Engineer: This site sets greasy, largely helical patches among acidic side chains. How does an antibody cover the hydrocarbon while accommodating the carboxylates? The target is a carrier domain-containing protein from Actinomycetes.

Target sequence: MTMNGSQQVGTDVTATMIAALAQLLNRDAATIDANSRLFEDLGIDSTGVLELLMQLEAELDVEFDAETLEPNDFETVGALAAYVAKEAAA

Starting antibody Fv: VH: QVQLVQSGAEVKKPGASVKVSCKASGYSFLLYIVHWVRQAPGQGLEWMGETDPDGRSATYNEKFKGKATMTRDTSTSTAYMELSSLRSEDTAVYYCTIQFMFKVRPPYWGQGTLVTVSS VL: DIVMTQTPLSLSVTPGQPASISCRSSQSLLDSKGKNYLEWYLQKPGQSPKLLIYKASNRYSGVPDRFSGSGSGTGFTLKISRVEAEDVGVYYCFQSIQSPYTFGGGTKLEIK

Predicted structure:
């Protein structure tokens, strides 16, 4: 929301990410939420991570700086969405 | 914190093979490039090659093509390097080290595995 | 292959005094974005190498601020402002811009 701008951006990013993951993994979006673990629960691989990030860059019109990514950002859908929202707000 | 534990020291005869393992604990193994580095007794460090995060391909220093085979098992978070047709000059400490795929620098190193090749 | 040349091969330093180690590469380590792909490692006796400096000048987490890196392109320097006993070991520069990645020959630091 504009009064809660980071919250609204984070919500839009999470929804966009879930839709992208559902398509990438050929899986019902209703089975994916912010607590879903990217590797252990969703089974994404490193190629899938790269494809997801590229799609989010295009959809959000941002360029991610690889030096700001950390391994913990990839633990869950929510963690990665928070990273992306932070980068988009910059 | 990421930790790497390598298999124990090996003594081999010329002509044998050895497979060194490197088990990672911590975050998903799929986020890391695994490198192998050799250090012959009293010598410096020498990069041998690396495996992609998925384990689908390896890139070798040309010097070690045909000598080393690098693989990984992502389900057990373990990387492997097999050395074939061992000779006395293959006696060295072999290190695994890993790098987060988005940052080109390997900060985490295994303890090293001494491979001794003697008759 | 990019050849990495370190000087001196060894040095002996009185505790509390500075030390300086040089590394030259046969090709530029500078990428198109102005980043130098040059790392410094310390291998203490009986231990695995440990990362000290990345991208020529950035201290890795937990590395004391008495260590500093400088240089660009083909010439790089590691400085220790005040050498301590725990700094003993072999220092290696390493390039990660072009496969095969290569280390310098090492510089042994001893306490006098």
């Amino acid at each position: 929301m504009t009064m809660n701008g980071s919250q609204q951006v984070g919500t839009d990013v999470t929804a966009t990410m879930i839709a992208a993951l559902a398509q990438l993994l050929n899986r019902d979006a209703a089975t994916i939420d912010a607590n879903s673990r990217l590797f252990e629960d969703l089974g994404i691989d490193s190629t899938g991570v790269l494809e997801l990030l590229m799609q989010l860059e295009a959809e959000l019109d941002v360029e991610f700086d690889a030096e700001t990514l950390e391994p913990n950002d990839f633990e869950t859908v929510g963690a990665l969405a928070a990273y992306v929202a932070k980068e988009a707000a910059a | 914190q990421v930790q790497l534990v390598q298999s124990g020291a090996e003594v081999k005869k010329p002509g044998a093979s050895v497979k060194v393992s490197c088990k990672a604990s911590g975050y998903s193994f799929l986020l890391y490039i695994v490198h192998w580095v050799r250090q012959a007794p009293g010598q410096g460090l020498e990069w041998m090659g690396e495996t992609d995060p998925d384990g689908r391909s390896a890139t070798y220093n040309e010097k070690f093509k045909g000598k080393a085979t690098m693989t990984r098992d992502t389900s057990t978070s373990t990387a492997y390097m097999e050395l074939s047709s061992l000779r006395s000059e293959d006696t060295a400490v072999y290190y695994c080290t890993i790098q987060f795929m988005f940052k080109v620098r390997p900060p985490y190193w295994g303890q090293g595995t001494l491979v001794t090749v003697s008759s | 292959d990019i050849v990495m040349t370190q000087t001196p091969l060894s040095l002996s330093v009185t505790p509390g005094q500075p030390a300086s180690i040089s590394c030259r590469s046969s090709q530029s380590l500078l990428d198109s974005k102005g980043k130098n792909y040059l790392e410094w490692y310390l291998q203490k006796p009986g231990q695995s190498p440990k990362l000290l400096i990345y991208k020529a000048s950035n201290r890795y987490s937990g590395v004391p601020d008495r260590f500093s890196g400088s240089g660009s392109g083909t010439g790089f320097t590691l400085k220790i402002s005040r050498v301590e006993a725990e700094d003993v070991g072999v220092y290696y520069c390493f390039q990660s811009i072009q496969s095969p990645y290569t280390f310098g020959g090492g510089t042994k630091l001893e306490i006098k």

Analyst: Every structure and binding outcome here is a prediction, with no measured affinity behind it. Numbering runs sequentially along each chain. HC and LC mark the antibody's heavy- and light-chain residues, and unmarked ones are the target's. Each candidate is compared with its parent, the best design so far.

Engineer: HC Phe102, in CDR-H3, rests against Val49, Leu50, Leu53, Leu69 and Phe74. Is tryptophan in its place expected to enhance or reduce affinity?

Analyst: It is expected to reduce it sharply. No reliable binding arrangement emerges, so I can only infer that the larger ring suits this hydrophobic patch less well.

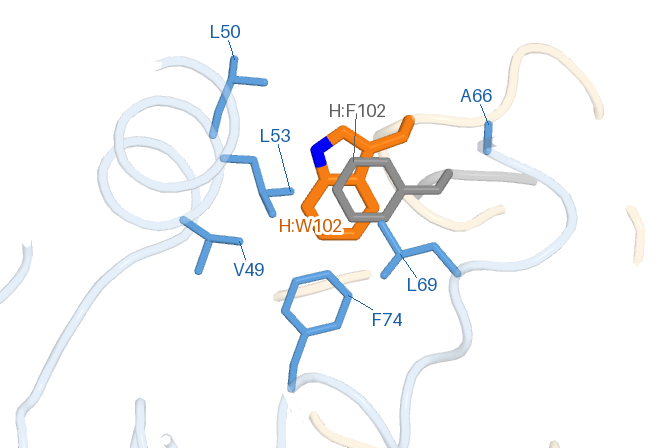
Tryptophan in place of HC Phe102 near Val49, Leu50 and Leu53, with the old side chain gray, the new one orange and target residues blue. Only one of the repeated predictions is pictured each time, with dashes for its possible hydrogen bonds; the text counts only contacts that most of the models share.

Engineer: Take leucine in place of HC Arg56, which forms a salt bridge with Asp45, plus isoleucine in place of HC Phe100, which touches Leu69, Glu70, Pro71 and Phe74. Does stronger binding result?

Analyst: No, predicted binding weakens greatly, and the complex becomes uncertain. A charge pair and an aromatic ring go together, so neither can be blamed alone.

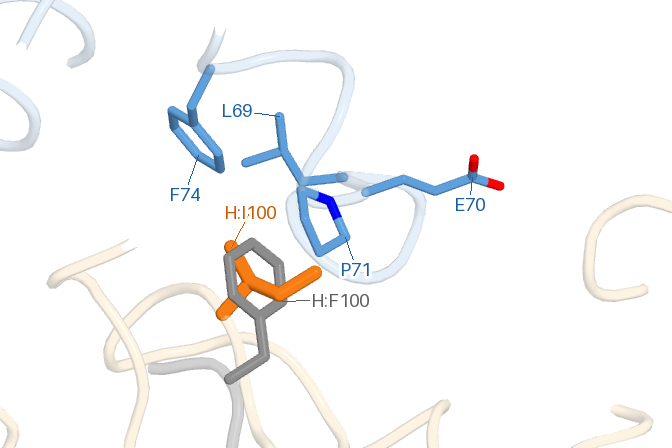
Isoleucine in place of HC Phe100, with Leu69, Glu70, Pro71 and Phe74.

Engineer: HC Lys103 touches Glu67, hydrogen-bonds to the Leu69 backbone and pairs with Glu70. With histidine there, does binding retain, exceed or fall short of the parent's level?

Analyst: It is predicted to exceed it, making this the new parent. Histidine keeps the Glu67 contact and the backbone bond without the salt bridge. HC Phe102 also reaches Ala66, though HC Tyr27 lets go of Asn72. The backbone bond may matter more here than the charge.

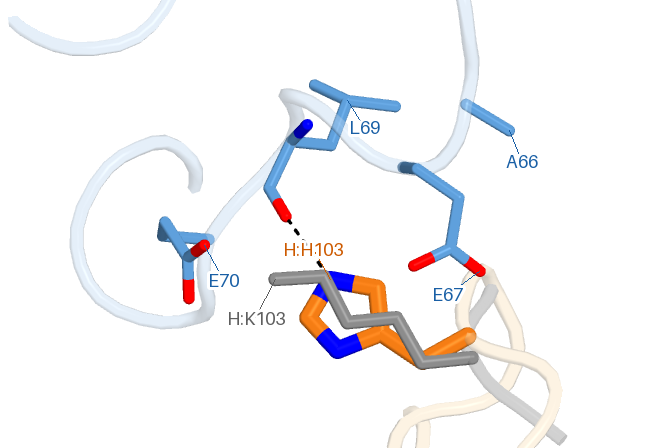
Histidine in place of HC Lys103, with Glu67, Leu69 and Glu70.

Engineer: Is leucine in place of HC Phe100, on the stretch from Leu69 to Phe74, an upgrade?

Analyst: No, it's a steep predicted downgrade, with no dependable docking. Since this swap stands alone, it suggests that Pro71 and Phe74 favor a flat aromatic partner over branched hydrocarbon.

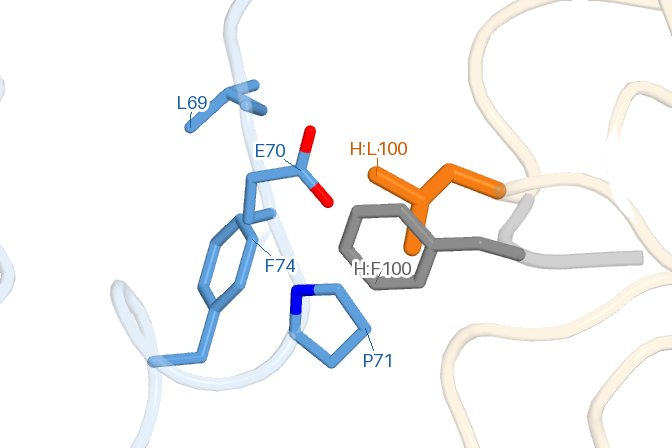
Leucine in place of HC Phe100, with Leu69, Glu70, Pro71 and Phe74.

Engineer: LC Lys55, in CDR-L2, lies against Glu67 and forms a salt bridge with it. Would leucine in its place raise or lower affinity?

Analyst: It is expected to raise it, and the swap is carried forward. Leucine still touches Glu67, while HC Asp54 gains contact with Asp45 and Ser46 and a hydrogen bond to Thr47. The lost bridge seems dispensable, perhaps because HC Arg105 already pairs with Glu67.

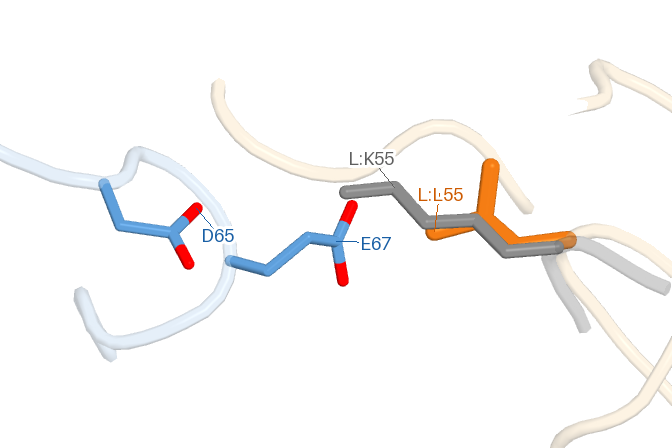
Leucine in place of LC Lys55, with Asp65 and Glu67.

Engineer: HC Ser28 only grazes Phe39. Does asparagine in its place strengthen binding?

Analyst: No, computed binding roughly matches the parent's, so serine stays. Asparagine settles against Phe39, but HC Leu31 leaves Ser46 and the HC Val104 backbone loses its hydrogen bond to Glu67. These changes may cancel.

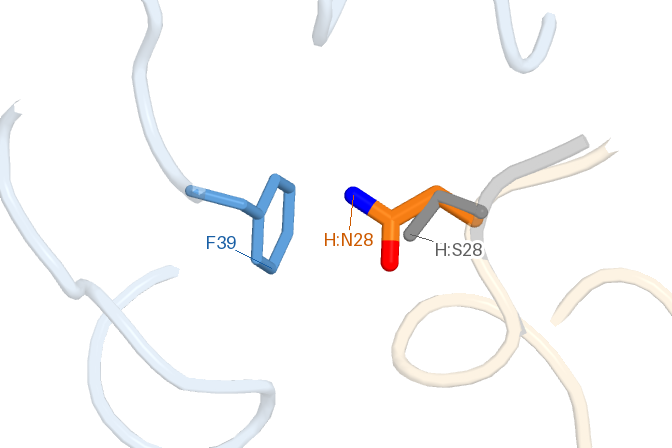
Asparagine in place of HC Ser28, with Phe39.

Engineer: Consider lysine in place of LC Leu55, which touches Glu67, with leucine in place of LC Ile97, which has no lasting target contact. Does this candidate hold, beat or trail the parent's binding?

Analyst: It trails in the prediction. The Glu67 bridge returns, LC Lys35 loses its bridge to Asp65, and LC Leu97 stays off the target. That agrees with the earlier preference for leucine over lysine, though the second swap may contribute.

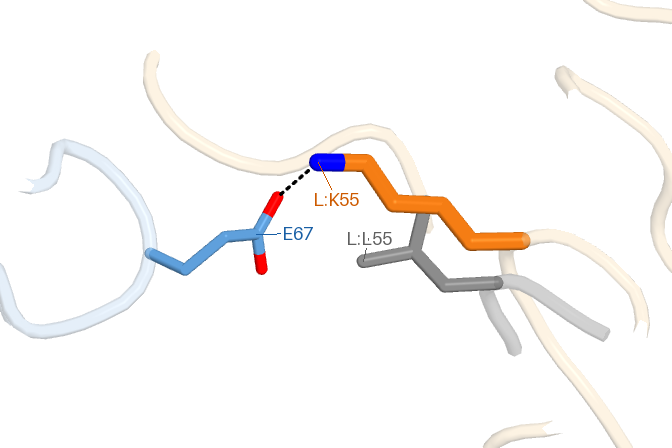
Lysine in place of LC Leu55, with Glu67.

Engineer: HC Leu31 touches Phe39, Ser46 and Phe74. HC Asp54 sits beside the like-charged Asp45 and hydrogen-bonds to Ser46 and Thr47. Is tyrosine in place of the leucine, with histidine in place of the aspartate, an upgrade?

Analyst: No, a predicted downgrade. Tyrosine bonds to the Ile44 backbone and reaches Asp45 and Val49, but leaves Phe39. Histidine keeps the Ser46 bonds but not the one to Thr47, and HC Arg56 loses its Asp45 bridge. Either swap could be responsible.

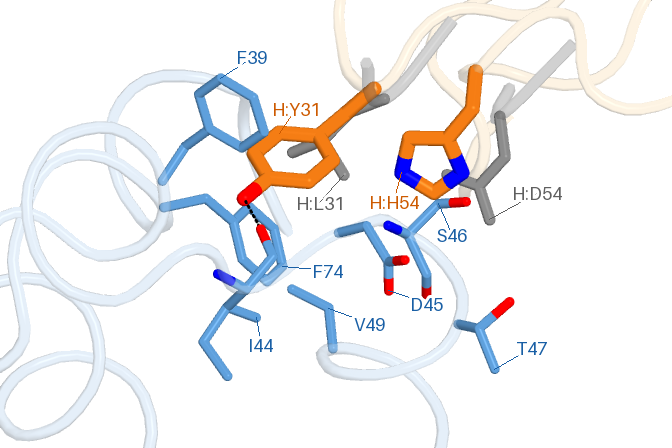
Tyrosine in place of HC Leu31 and histidine in place of HC Asp54, with Phe39, Ile44, Asp45, Ser46 and Thr47.

Engineer: What is expected of affinity with histidine in place of HC Phe102, amid Val49, Leu50, Leu53, Ala66, Leu69 and Phe74?

Analyst: A large predicted reduction, with no trustworthy binding mode. The smaller, polar ring probably gives up water without finding hydrogen-bond partners among these nonpolar side chains.

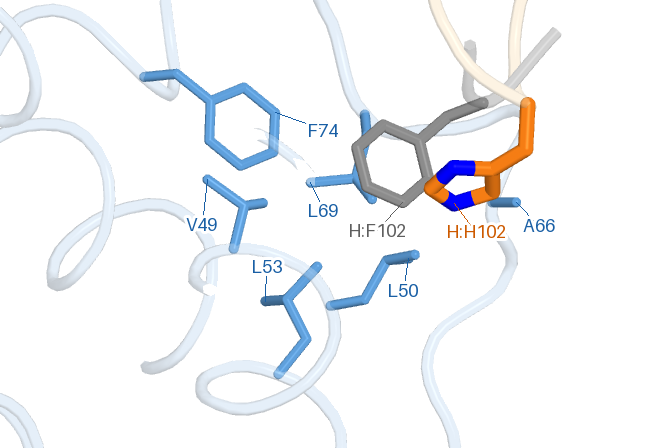
Histidine in place of HC Phe102, overlaid on the parent's pose, with Val49, Leu50, Leu53 and Phe74.

Engineer: Does arginine in place of HC Asp54, next to Asp45 and bonded to Ser46 and Thr47, bring stronger binding?

Analyst: No, modelled binding weakens severely. Arginine merely brushes Ser46 and Thr47, and the bridge from HC Arg56 to Asp45 disappears, as it does in the histidine candidate. Short-range hydrogen bonding apparently outweighs the nearby like charge.

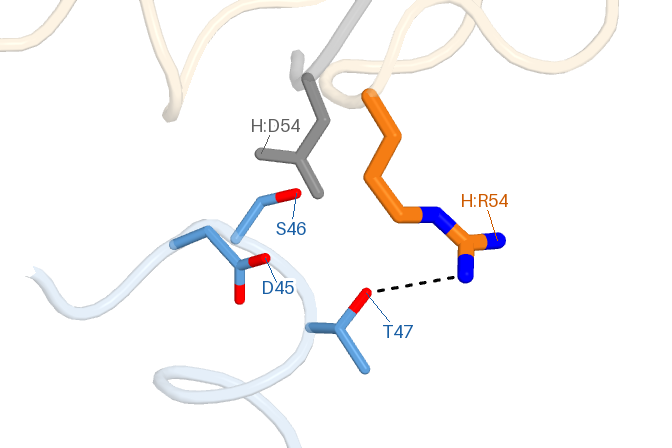
Arginine in place of HC Asp54, with Asp45, Ser46 and Thr47.

Engineer: Take phenylalanine in place of HC Leu30, which touches Phe39, and isoleucine in place of HC Pro106, which makes no steady contact. Is the parent's binding retained, exceeded or missed?

Analyst: Exceeded, by prediction, and both swaps enter the parent. The ring spans Leu38, Phe39 and Ile44, while HC Tyr32 meets Pro71 and framework HC Thr74 meets Phe39. Some contacts go, including the bond from HC Asp54 to Thr47. Broader hydrophobic burial is plausible, but HC Ile106, though off the target, could help by reshaping its loop.

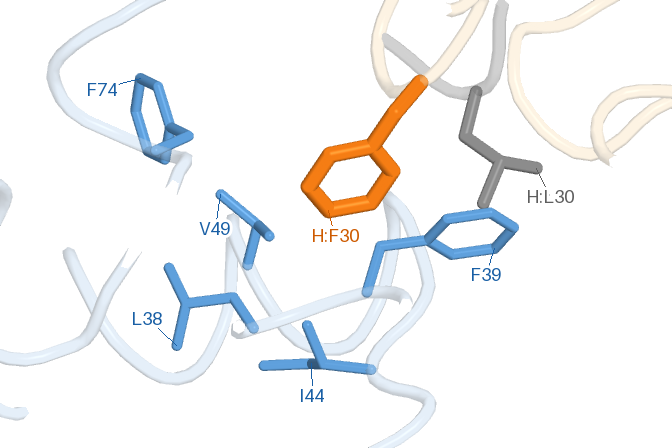
Phenylalanine in place of HC Leu30, with Leu38, Phe39 and Ile44.

Engineer: LC Leu55 now scarcely reaches Glu67. Is arginine in its place an upgrade?

Analyst: No, a predicted sideways move, and leucine stays. Arginine lies against Glu67 and forms a salt bridge, whose benefit may be offset by the cost of shedding water.

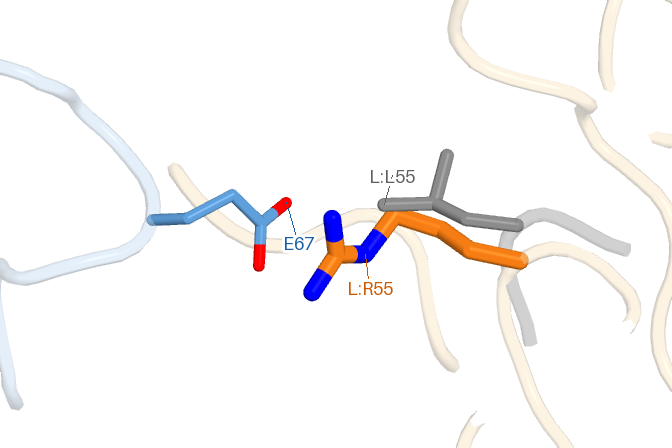
Arginine in place of LC Leu55, with Glu67.

Engineer: Next are tyrosine in place of HC Phe100, on Leu69, Glu70, Pro71 and Phe74, and glycine in place of HC Arg105, paired with Glu67. Enhancing or reducing?

Analyst: Expected to reduce affinity. Tyrosine bonds to the Glu70 backbone but leaves Leu69, while glycine gives up the bridge and may loosen the loop. Their effects cannot be separated.

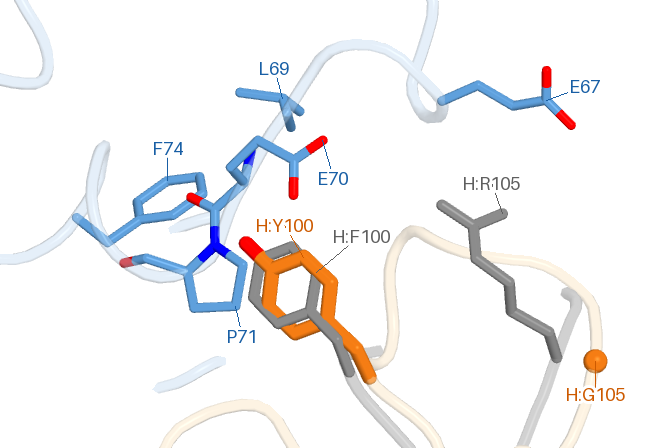
Tyrosine in place of HC Phe100 and glycine in place of HC Arg105, with Glu67, Leu69, Glu70 and Pro71.

Engineer: HC Leu31 now touches Ser46, Val49 and Phe74. Does tryptophan in its place strengthen binding?

Analyst: No, predicted binding weakens. Tryptophan keeps Val49 and Phe74 but loses Ser46, and neighboring HC Phe30 and HC Tyr32 leave Ile44 and Pro71 respectively, although LC salt bridges form elsewhere. The bulk probably displaces CDR-H1.

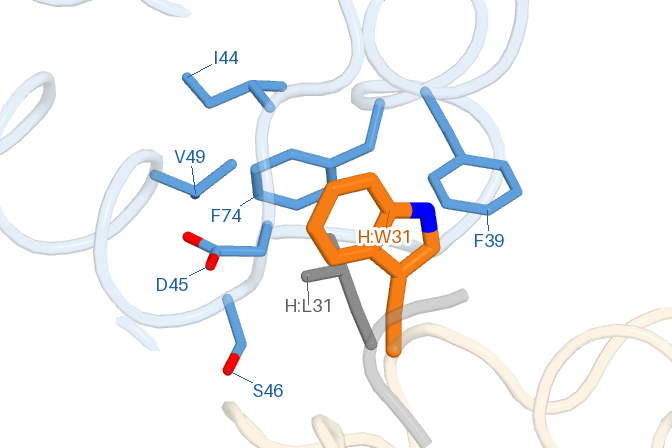
Tryptophan in place of HC Leu31, with Ile44, Ser46, Val49 and Phe74.

Engineer: Put tyrosine in place of both HC Phe30, on Leu38, Phe39 and Ile44, and HC Arg56, paired with Asp45. Where does binding stand against the parent's?

Analyst: It is predicted to be retained, so the parent stands. HC Tyr30 keeps only Phe39, which HC Leu31 regains, and HC Tyr56 hydrogen-bonds to Asp45. A neutral donor may substitute for the charge, at least in this combination.

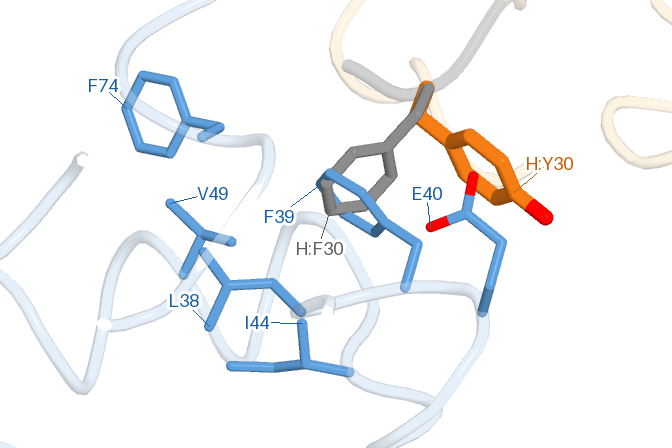
Tyrosine in place of HC Phe30, with Leu38, Phe39 and Ile44.

Engineer: Is isoleucine in place of HC Tyr27, which just skims Pro71, an upgrade?

Analyst: No, predicted binding is about level, and the swap is not kept. Isoleucine makes no lasting contact and other contacts reshuffle, suggesting that this edge position contributes little.

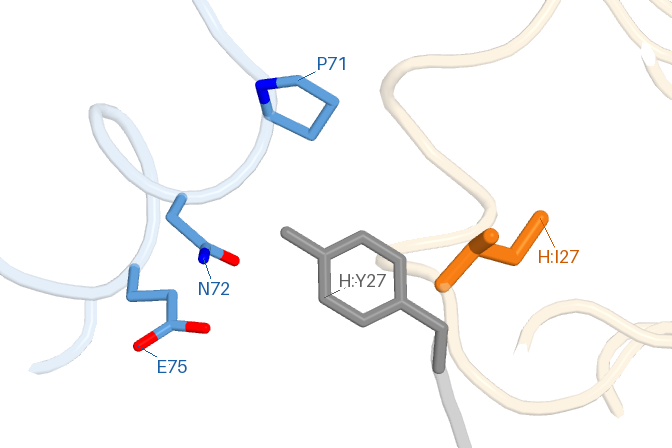
Isoleucine in place of HC Tyr27, with Pro71, Asn72 and Glu75.

Engineer: Combine serine in place of HC Tyr27, at the edge of Pro71, with tryptophan in place of HC Phe102, on the patch around Leu50 and Leu53. Does expected affinity rise or fall?

Analyst: It is expected to fall. Serine hydrogen-bonds to Glu75, and this time tryptophan sits against all of phenylalanine's partners, so the contacts don't explain the decline. Its earlier result makes tryptophan a suspect, but this pair doesn't isolate it.

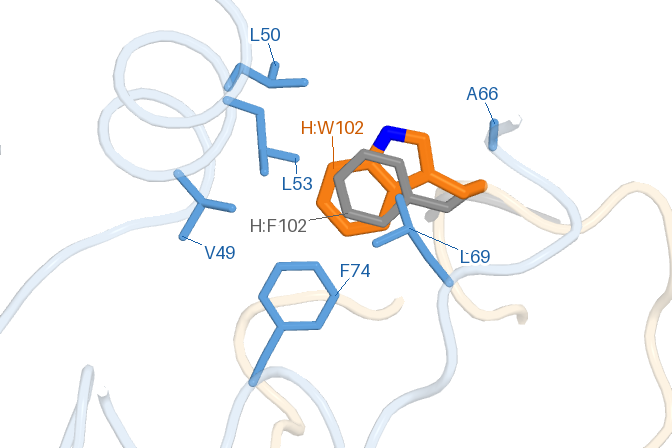
Tryptophan in place of HC Phe102, with Val49, Leu50, Leu53, Ala66, Leu69 and Phe74.

Engineer: Which design is best overall?

Analyst: The one carrying HC Phe30, HC His103, HC Ile106 and LC Leu55. It is predicted to bind far better than the start, with a confidently modelled interface.

Final sequence: VH: QVQLVQSGAEVKKPGASVKVSCKASGYSFFLYIVHWVRQAPGQGLEWMGETDPDGRSATYNEKFKGKATMTRDTSTSTAYMELSSLRSEDTAVYYCTIQFMFHVRIPYWGQGTLVTVSS VL: DIVMTQTPLSLSVTPGQPASISCRSSQSLLDSKGKNYLEWYLQKPGQSPKLLIYLASNRYSGVPDRFSGSGSGTGFTLKISRVEAEDVGVYYCFQSIQSPYTFGGGTKLEIK

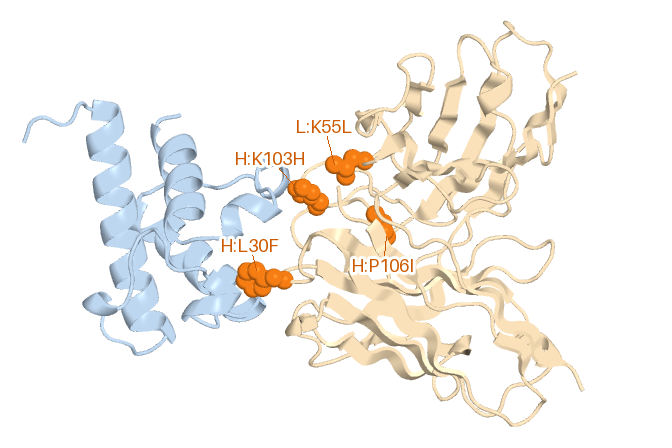
The whole final complex, with the target pale blue, the binder pale orange and side chains that differ from the start as orange spheres.

Engineer: What does this target want from a binder?

Analyst: The predictions favor a hydrophobic center, with phenylalanine at both HC 100 and HC 102 covering the surface from Val49 and Leu53 across to Pro71 and Phe74, and HC Met101 on Ser46 and Leu50. Beside it they favor a compact leucine at HC 31 and probably an aromatic ring at HC 30, over Phe39.

At the polar rim, they favor HC Asp54 bonding to Ser46, a donor for Asp45 at HC 56, and HC His103 bonding to the Leu69 backbone. HC Arg105 supplies a partner for Glu67, though it is never varied alone.

They disfavor an aliphatic side chain at HC 100, a larger or polar ring at HC 102, and bulk at HC 31. Nor do they reward answering every carboxylate with a positive charge: arginine at HC 54 is costly, and LC 55 needs no salt bridge.